# Design review: a minibinder against a SnoaL-like domain protein

## The starting design and its fit

The target was a SnoaL-like domain-containing protein from Actinomycetes, and the binder was a helical miniprotein of 76 residues. All structures and binding effects described here came from computational prediction, not from measurement.

Target sequence: MTETTTRSETPAGHRLGQYVRFWNAPTEQEQLELAAAAFADGVEYRAEIGILSGTQALMDFRNQFVAHLGGAALRLRERPRVHHDRARLRWQILTEDGDGAPFATGTDVLHLDEDGRITSVTAFLDQAPEGFEPAAHH

Starting binder sequence: MSFDEKEVLDKAEKRYVEFAKENNIDPDEVKRLFRFMKKNVDSNERVKKFVKYLKTAKSDREIQTSLLPMQYLFGQ

The two are predicted to dock like this:
């Protein structure tokens, strides 16, 4: 039997996939390609501690984070919620030395332009790493 | 915390706080992150790694892009 499948993806749904893949992309070339596809020019990443602007800043942040954490992957914790020009992503960060428990969890709210490109991300840290700090390791 | 680690963290804190003031970043949040690092450098491997990173002078771009990892790693 020949299976003919046509999957209808909204521009927003496609962009959300590119967004997650951007954070997980290991090479500069992949990061640049995904960023060009997913982000509007001048995209802002608005975290509680400050605002990053532009693709290079996001790449630098992503790469510094992974380097200092010793490897990490971003995974969605649930299906994204999208309405009009907003999307909400609930994510978790998994580390290579973890046993599947998240290192941290958070929520991103994305603003989308008319073409479905991401113009800004408002990021909230929902659960910081608890109990990771060893009290008396020698 | 060793004297050298304290000196590194104190110097970096001044620079990061000044950057925060110049760039619409809450300097009290930056101070809070450095307070965490000073308290935990002896027992937290990621803090030790950041102290090593902070031993060299940082450009404005390096400060800007390292603040978010600091928040994610140390923001409690």
């Amino acid at each position: 039997m020949t299976e003919t499948t046509t999957r209808s993806e909204t521009p927003a749904g496609h962009r959300l996939g590119q967004y997650v893949r951007f954070w997980n992309a290991p090479t500069e070339q992949e990061q640049l390609e995904l960023a060009a596809a997913a982000f509007a020019d001048g995209v802002e990443y608005r975290a509680e501690i400050g605002i990053l602007s532009g693709t290079q800043a996001l790449m630098d942040f992503r790469n510094q984070f992974v380097a200092h954490l010793g490897g990490a992957a971003l995974r969605l914790r649930e299906r994204p919620r999208v309405h009009h020009d907003r999307a909400r992503l609930r994510w978790q960060i998994l580390t290579e030395d973890g046993d599947g428990a998240p290192f941290a969890t958070g929520t991103d709210v994305l603003h989308l332009d008319e073409d479905g490109r991401i113009t800004s991300v408002t990021a909230f840290l929902d659960q910081a790493p608890e109990g990771f700090e060893p009290a008396a390791h020698h | 915390m060793s004297f050298d680690e304290k000196e590194v963290l104190d110097k970096a804190e001044k620079r990061y706080v000044e950057f925060a003031k110049e760039n619409n970043i809450d300097p009290d949040e930056v101070k809070r992150l450095f307070r965490f690092m000073k308290k935990n450098v002896d027992s937290n491997e990621r803090v030790k790694k950041f102290v090593k990173y902070l031993k060299t002078a940082k450009s404005d771009r390096e400060i800007q892009t390292s603040l978010l990892p600091m928040q994610y790693l140390f923001g409690q």

The binder's fourth helix formed most of the interface. Its Leu68, Pro69, Tyr72 and Leu73 lay against a largely nonpolar surface that included target Tyr45, Phe61, Phe65, Trp91 and Phe103. Earlier in that helix, Arg61 formed a salt bridge with target Asp60. The binder's third helix ran alongside target Ala67, His68 and Leu69, while binder Ile25 and Leu33 met the target loop residue Ile49.

Each variant was compared with the current lead, initially the starting design. Mutations always refer to the binder.

## The inner face of helix 4

The mutation p.Tyr72Met left predicted affinity about the same and was not kept. Binder Tyr72 had hydrogen-bonded to target Tyr45 and rested against Phe61, Phe65 and Trp91. Methionine gave up the hydrogen bond and the Phe61 contact but reached target Ile93. A flexible nonpolar chain apparently made an adequate substitute for the ring in this aromatic pocket.

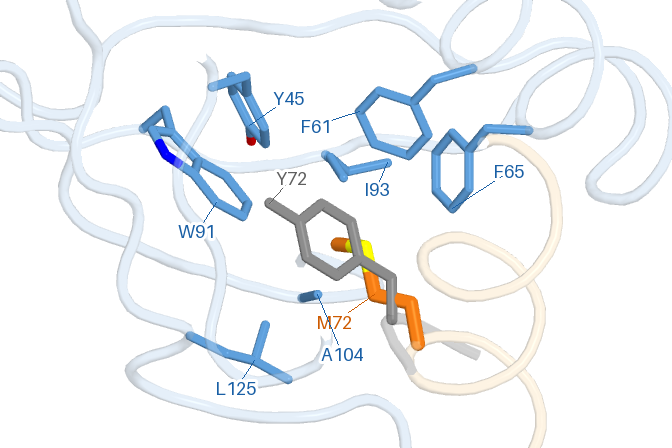
Close-up of p.Tyr72Met, with the old side chain gray, the new one orange, and target residues including Tyr45, Phe65, Trp91 and Ile93 blue. Here and below, any dashes link polar atoms that lie close in one sampled model; the discussion ignores those that don't recur across predictions.

With p.Leu68Asn, predicted affinity fell. Binder Leu68 had nestled among target Tyr45, Ala47, Ile49, Leu52 and Phe61, and the variant could not be placed reliably. Asparagine is close to leucine in size, so the likely cost was burying a polar amide among mostly nonpolar neighbours.

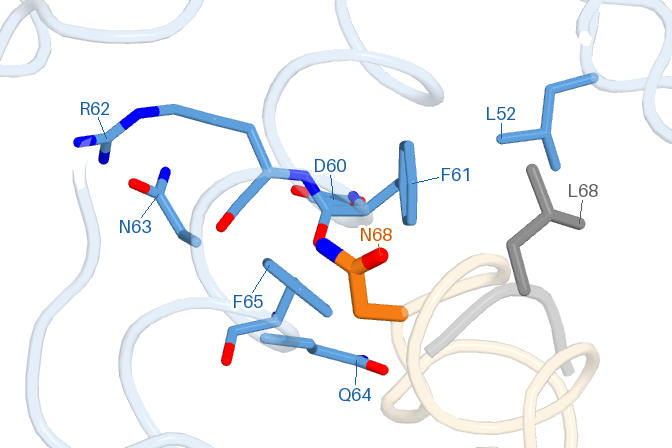
The p.Leu68Asn variant laid onto the earlier design's pose, with target Leu52, Asp60, Phe61 and Phe65.

The p.Thr65Ile mutation was predicted to strengthen binding, and this variant became the current lead. Threonine had touched target Ala57 and Asp60 and hydrogen-bonded to target Gln64. Isoleucine retained only Asp60 of these but reached target Phe61, suggesting that nonpolar contact with the ring was worth more than the hydrogen bond. Elsewhere, binder Tyr53 gained contact with target Gln64 and binder Leu68 with target Gly50, while binder Arg46 lost target Phe103.

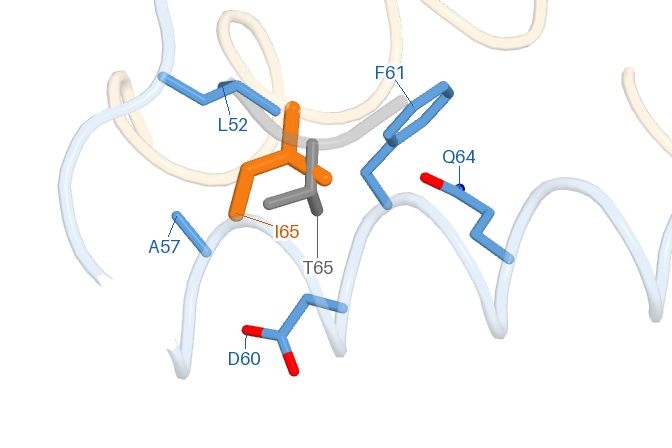
Close-up of p.Thr65Ile beside target Ala57, Asp60, Phe61 and Gln64.

## Helix 3 beside target Leu69

The p.Arg46Asp variant was expected to be a far weaker binder. In the current lead, binder Arg46 lay against target Leu69; with aspartate, no dependable binding arrangement emerged. The mutation shortened the side chain and reversed its charge in the neighbourhood of target Asp97, making lost reach and repulsion plausible causes.

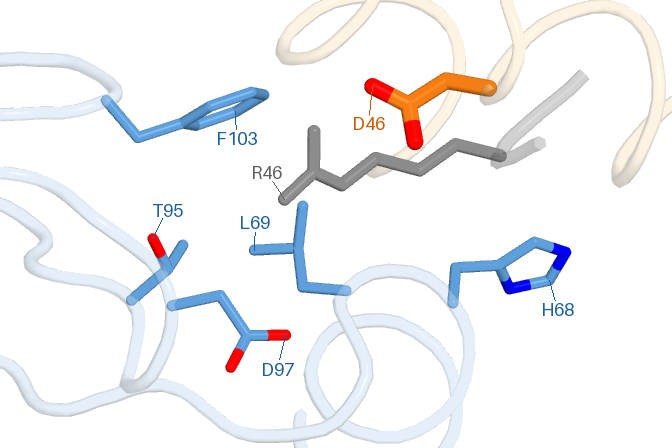
Close-up of p.Arg46Asp with target Leu69, Asp97 and Phe103.

## Nonpolar contacts along helix 4

Predicted affinity fell with p.Ile65Val. Valine touched the same target residues as isoleucine, Asp60 and Phe61, so the contacts alone did not explain the difference. Being one carbon smaller, it may have filled the space beside the ring less completely.

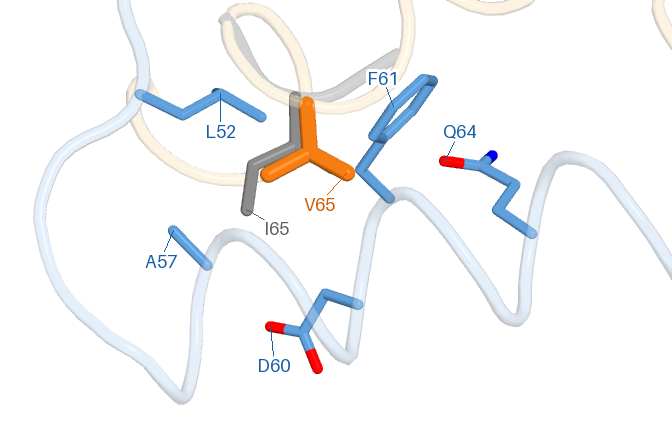
Close-up of p.Ile65Val near target Leu52, Asp60 and Phe61.

The mutation p.Leu68Gln was expected to hurt binding. Leucine had contacted target Tyr45, Ala47, Ile49, Gly50, Leu52 and Phe61, whereas the variant's placement was uncertain. Since both a shorter and a longer amide fared poorly here, polarity seemed a likelier problem than length.

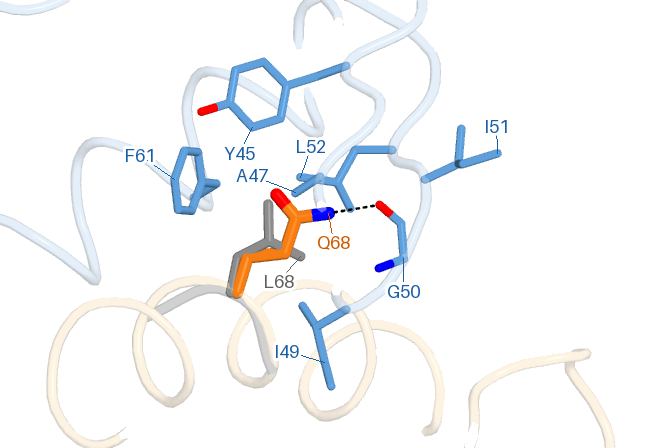
Close-up of p.Leu68Gln among target Tyr45, Ala47, Ile49, Leu52 and Phe61.

At the far end of the helix, p.Leu73Gln was predicted to weaken binding. Binder Leu73 had sat against target Phe65, His68, Leu69 and Phe103, and glutamine kept only Leu69 and Phe103. Binder Arg46 regained target Phe103, but binder Leu68 lost target Gly50. The amide was probably a poor match for this mostly hydrophobic patch.

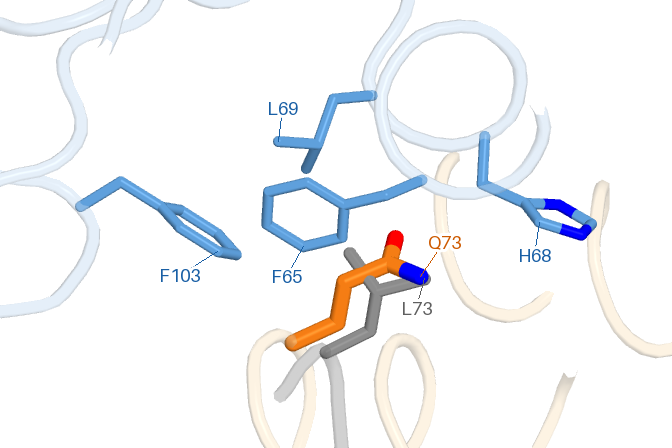
Close-up of p.Leu73Gln with target Phe65, His68, Leu69 and Phe103.

## The target's loop and strand from Ile49 to Leu52

The p.Gln64Leu variant was expected to be a weaker binder. In the current lead, binder Gln64 on helix 4 leaned on target Leu52 and hydrogen-bonded to the backbone of target Ile51. Leucine preserved the Leu52 contact, but its side chain cannot form hydrogen bonds. That loss may have contributed, and an added contact between binder Gln71 and target Glu48 did not make up the difference.

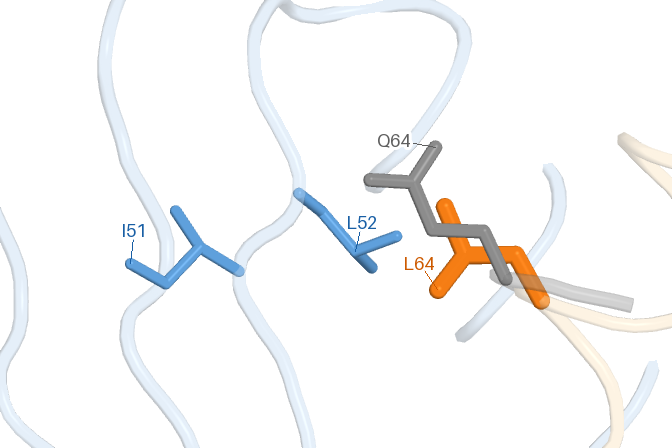
Close-up of p.Gln64Leu beside target Ile51 and Leu52.

In helix 2, p.Leu33Ala was expected to hurt binding. Binder Leu33 had only grazed target Ile49, yet the alanine variant could not be positioned with confidence. So marginal a contact hardly explained the result; leucine may instead have helped hold the binder's own helices together.

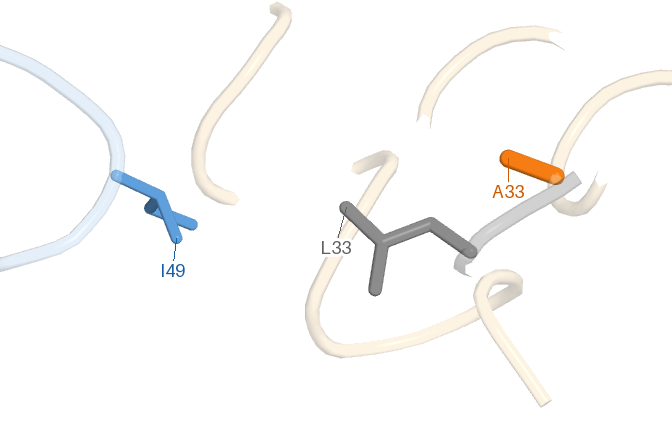
Close-up of p.Leu33Ala with target Ile49.

With p.Gln64Trp, predicted affinity fell. Tryptophan maintained both the hydrogen bond to the target Ile51 backbone and the Leu52 contact, and added packing against target Gly50 and Ile51. However, binder Ile25 lost target Ile49 and binder Leu68 lost target Gly50. The bulky ring may have displaced its neighbours, and a backbone hydrogen bond alone was evidently not enough at this position.

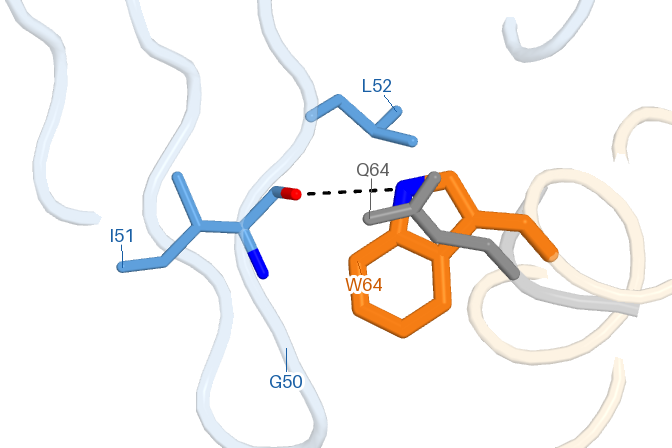
Close-up of p.Gln64Trp alongside target Gly50, Ile51 and Leu52.

## The target helix around Phe65

The mutation p.Leu73Tyr was predicted to weaken binding greatly. Leucine had fitted among target Phe65, His68, Leu69 and Phe103, and no trustworthy complex was obtained with tyrosine. Its larger, rigid ring and hydroxyl may have been hard to accommodate. Together with the glutamine result, this suggested a preference for a medium-sized nonpolar side chain.

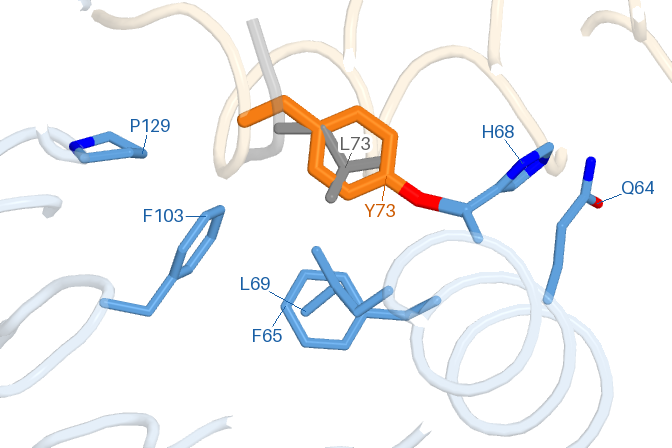
Close-up of p.Leu73Tyr with target Phe65, His68, Leu69, Phe103 and Pro129.

Predicted affinity fell sharply with p.Pro69Arg. Binder Pro69 had faced target Phe61, Gln64 and Phe65 at the centre of the interface, and the variant's binding geometry was unresolved. A long, charged side chain probably found neither room nor a compensating charge beside those rings.

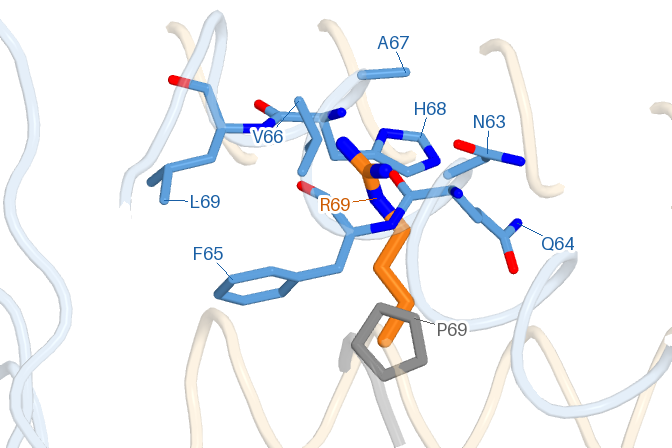
The p.Pro69Arg variant laid onto the earlier design's pose, with target Gln64, Phe65 and His68.

The p.Pro69Val variant was expected to be a far stronger binder and became the current lead, retaining Ile65. Valine touched target Phe61, Gln64 and Phe65, just as proline had, so its direct partners did not explain the gain. It may have supplied a compact nonpolar surface while restoring the backbone NH that proline lacks, allowing a more regular helix.

Several surrounding contacts shifted. Binder Gln64 moved its hydrogen bond from the backbone of target Ile51 to that of Ile49, and both it and binder Ile25 gained contact with target Gly50. Binder Tyr53 lost a hydrogen bond to target Gln64, and binder Leu73 lost target Phe103.

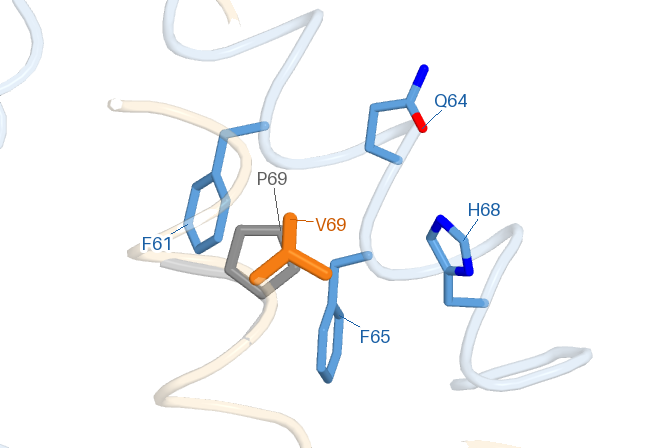
Close-up of p.Pro69Val facing target Phe61, Gln64, Phe65 and His68.

## Helix 4 beside the target's Ile49 loop

The mutation p.Gln64Pro was predicted to weaken binding. Glutamine's hydrogen bond to the target Ile49 backbone and its Gly50 contact disappeared, leaving proline only brushing target Leu52. Binder Arg46 also lost its hydrogen bond to the target Leu69 backbone. New contacts from binder Lys49 and Val69 to target His68, and from binder Gln71 to target Leu125, did not compensate. Across the variants at position 64, glutamine seemed to offer the best combination of hydrogen bonding and modest bulk.

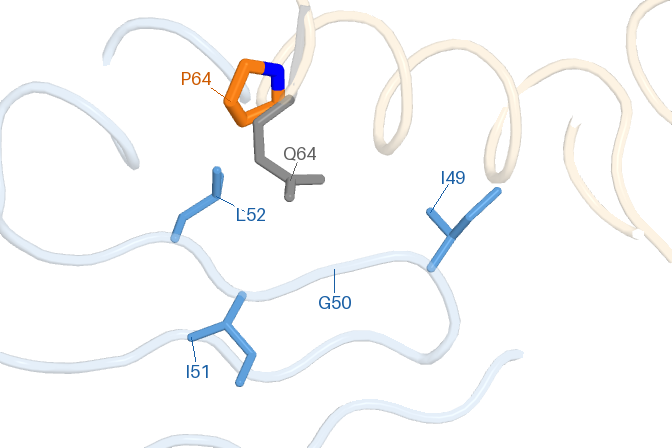
Close-up of p.Gln64Pro with target Ile49, Gly50, Ile51 and Leu52.

Predicted affinity was essentially unchanged by p.Gln71Glu, which was not adopted. Both side chains rested against target Ile49, but glutamate brought a negative charge close to target Glu48. Any repulsion appeared to cost little, perhaps because water screened the charges.

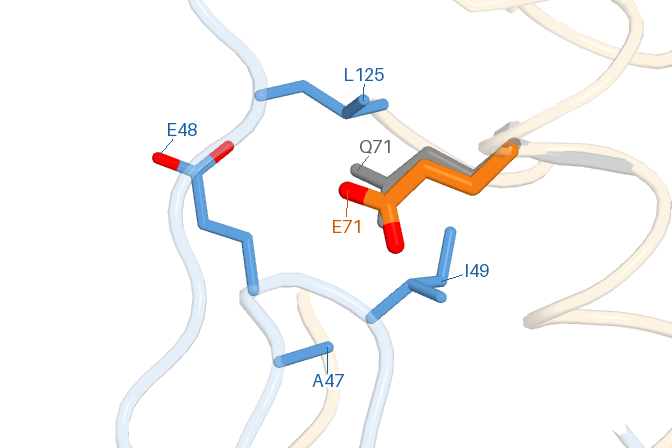
Close-up of p.Gln71Glu near target Glu48, Ile49 and Leu125.

## The flanks: the binder's tail and helix 3

At the binder's last residue, p.Gln76Arg was expected neither to help nor to hurt, and the current lead stayed in place. Glutamine had touched target Ala128, while arginine lay against target Phe132 instead. Exchanging one peripheral contact for another seemed to offer no net benefit.

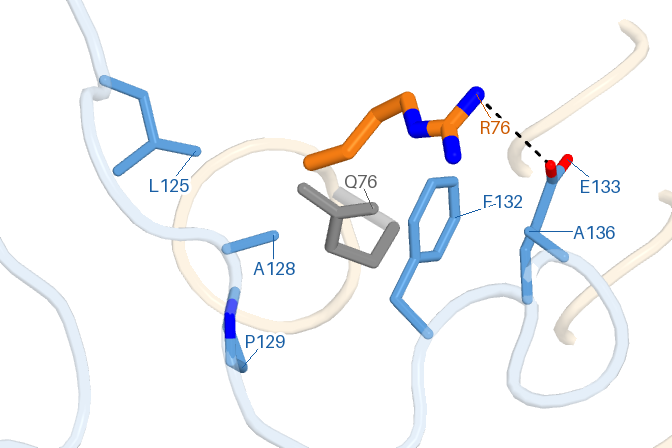
Close-up of p.Gln76Arg with target Ala128, Pro129, Phe132 and Glu133.

The p.Arg46Phe variant was expected to be a weaker binder. In the current lead, binder Arg46 contacted target Leu69, hydrogen-bonded to its backbone and formed a salt bridge with target Asp97. Phenylalanine kept only the nonpolar contact, which suggested that packing alone was insufficient here. Elsewhere, binder Lys49 gained target His68 and binder Tyr53 hydrogen-bonded to target Gln64, while binder Ile25 lost target Gly50.

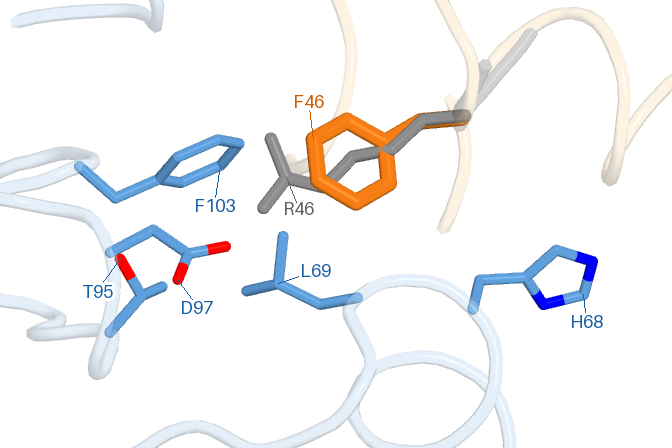
Close-up of p.Arg46Phe beside target Leu69, Asp97 and Phe103.

With p.Arg46Lys, predicted affinity held about level, and arginine was retained. Lysine lay against target Leu69 and Phe103 without reproducing the salt bridge or the backbone hydrogen bond, so neither appeared essential. Taken with aspartate and phenylalanine, it pointed to a preference for a long, flexible, positively charged side chain.

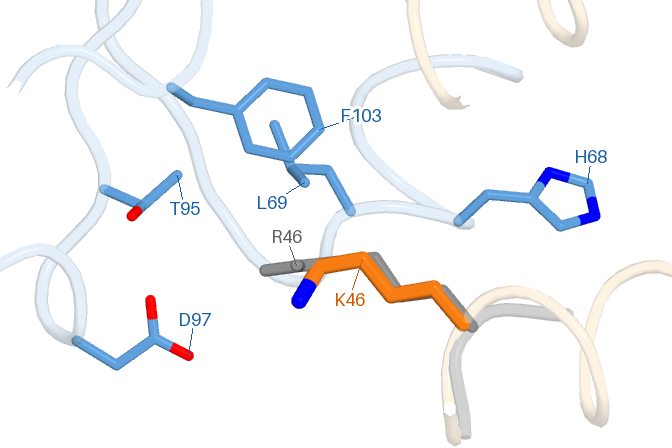
Close-up of p.Arg46Lys with target His68, Leu69, Asp97 and Phe103.

In the tail, p.Gly75Val was expected to hurt binding. Glycine had made only glancing contact with target Ala128 and Pro129, and valine found no consistent partner, although binder Tyr53 gained a hydrogen bond to target Gln64. These changes explained little. Glycine may have permitted a turn at the end of helix 4 that branched valine disfavours.

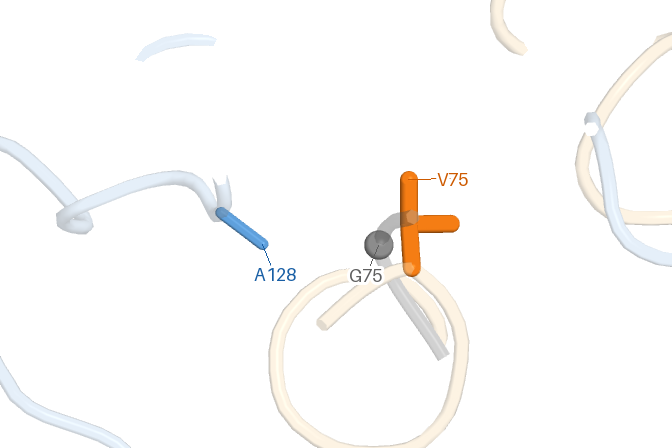
Close-up of p.Gly75Val with target Ala128.

## The complete interface

The best design overall was p.Thr65Ile + p.Pro69Val. It was expected to be a far stronger binder than the starting design, and its interface was modelled with confidence.

Final binder sequence: MSFDEKEVLDKAEKRYVEFAKENNIDPDEVKRLFRFMKKNVDSNERVKKFVKYLKTAKSDREIQISLLVMQYLFGQ

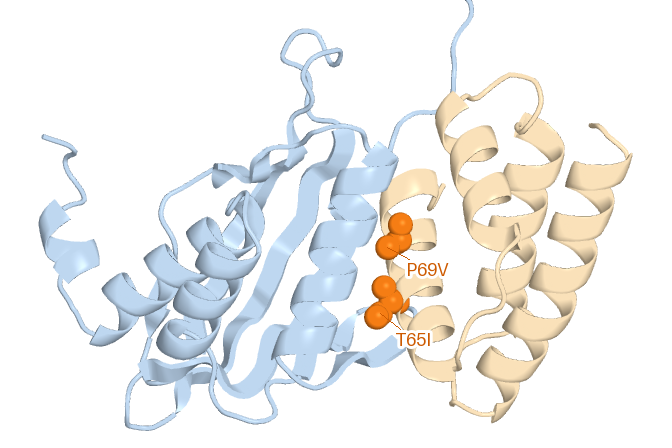
The whole final complex, with the target pale blue, the binder pale orange and the side chains changed by p.Thr65Ile + p.Pro69Val as orange spheres.

## What this target wants from a binder

The predictions favoured a helix presenting a nonpolar face to target Phe61, Phe65 and their neighbours. On the binder, that meant isoleucine at 65, valine at 69, and leucine at 68 and 73, with either tyrosine or methionine at 72. Around this core, they favoured glutamine at binder position 64, hydrogen-bonding to the target backbone near Ile49, and arginine or lysine at 46, beside target Leu69. Binder positions 71 and 76 each tolerated the one charged replacement tried, while Leu33 and Gly75 were worth keeping despite little direct contact.

The predictions argued against polar amides at binder positions 68 and 73, a smaller side chain at 65, phenylalanine at 46, and leucine, tryptophan or proline at 64. The choices most worth avoiding, given their large predicted penalties, were aspartate at 46, arginine at 69 and tyrosine at 73.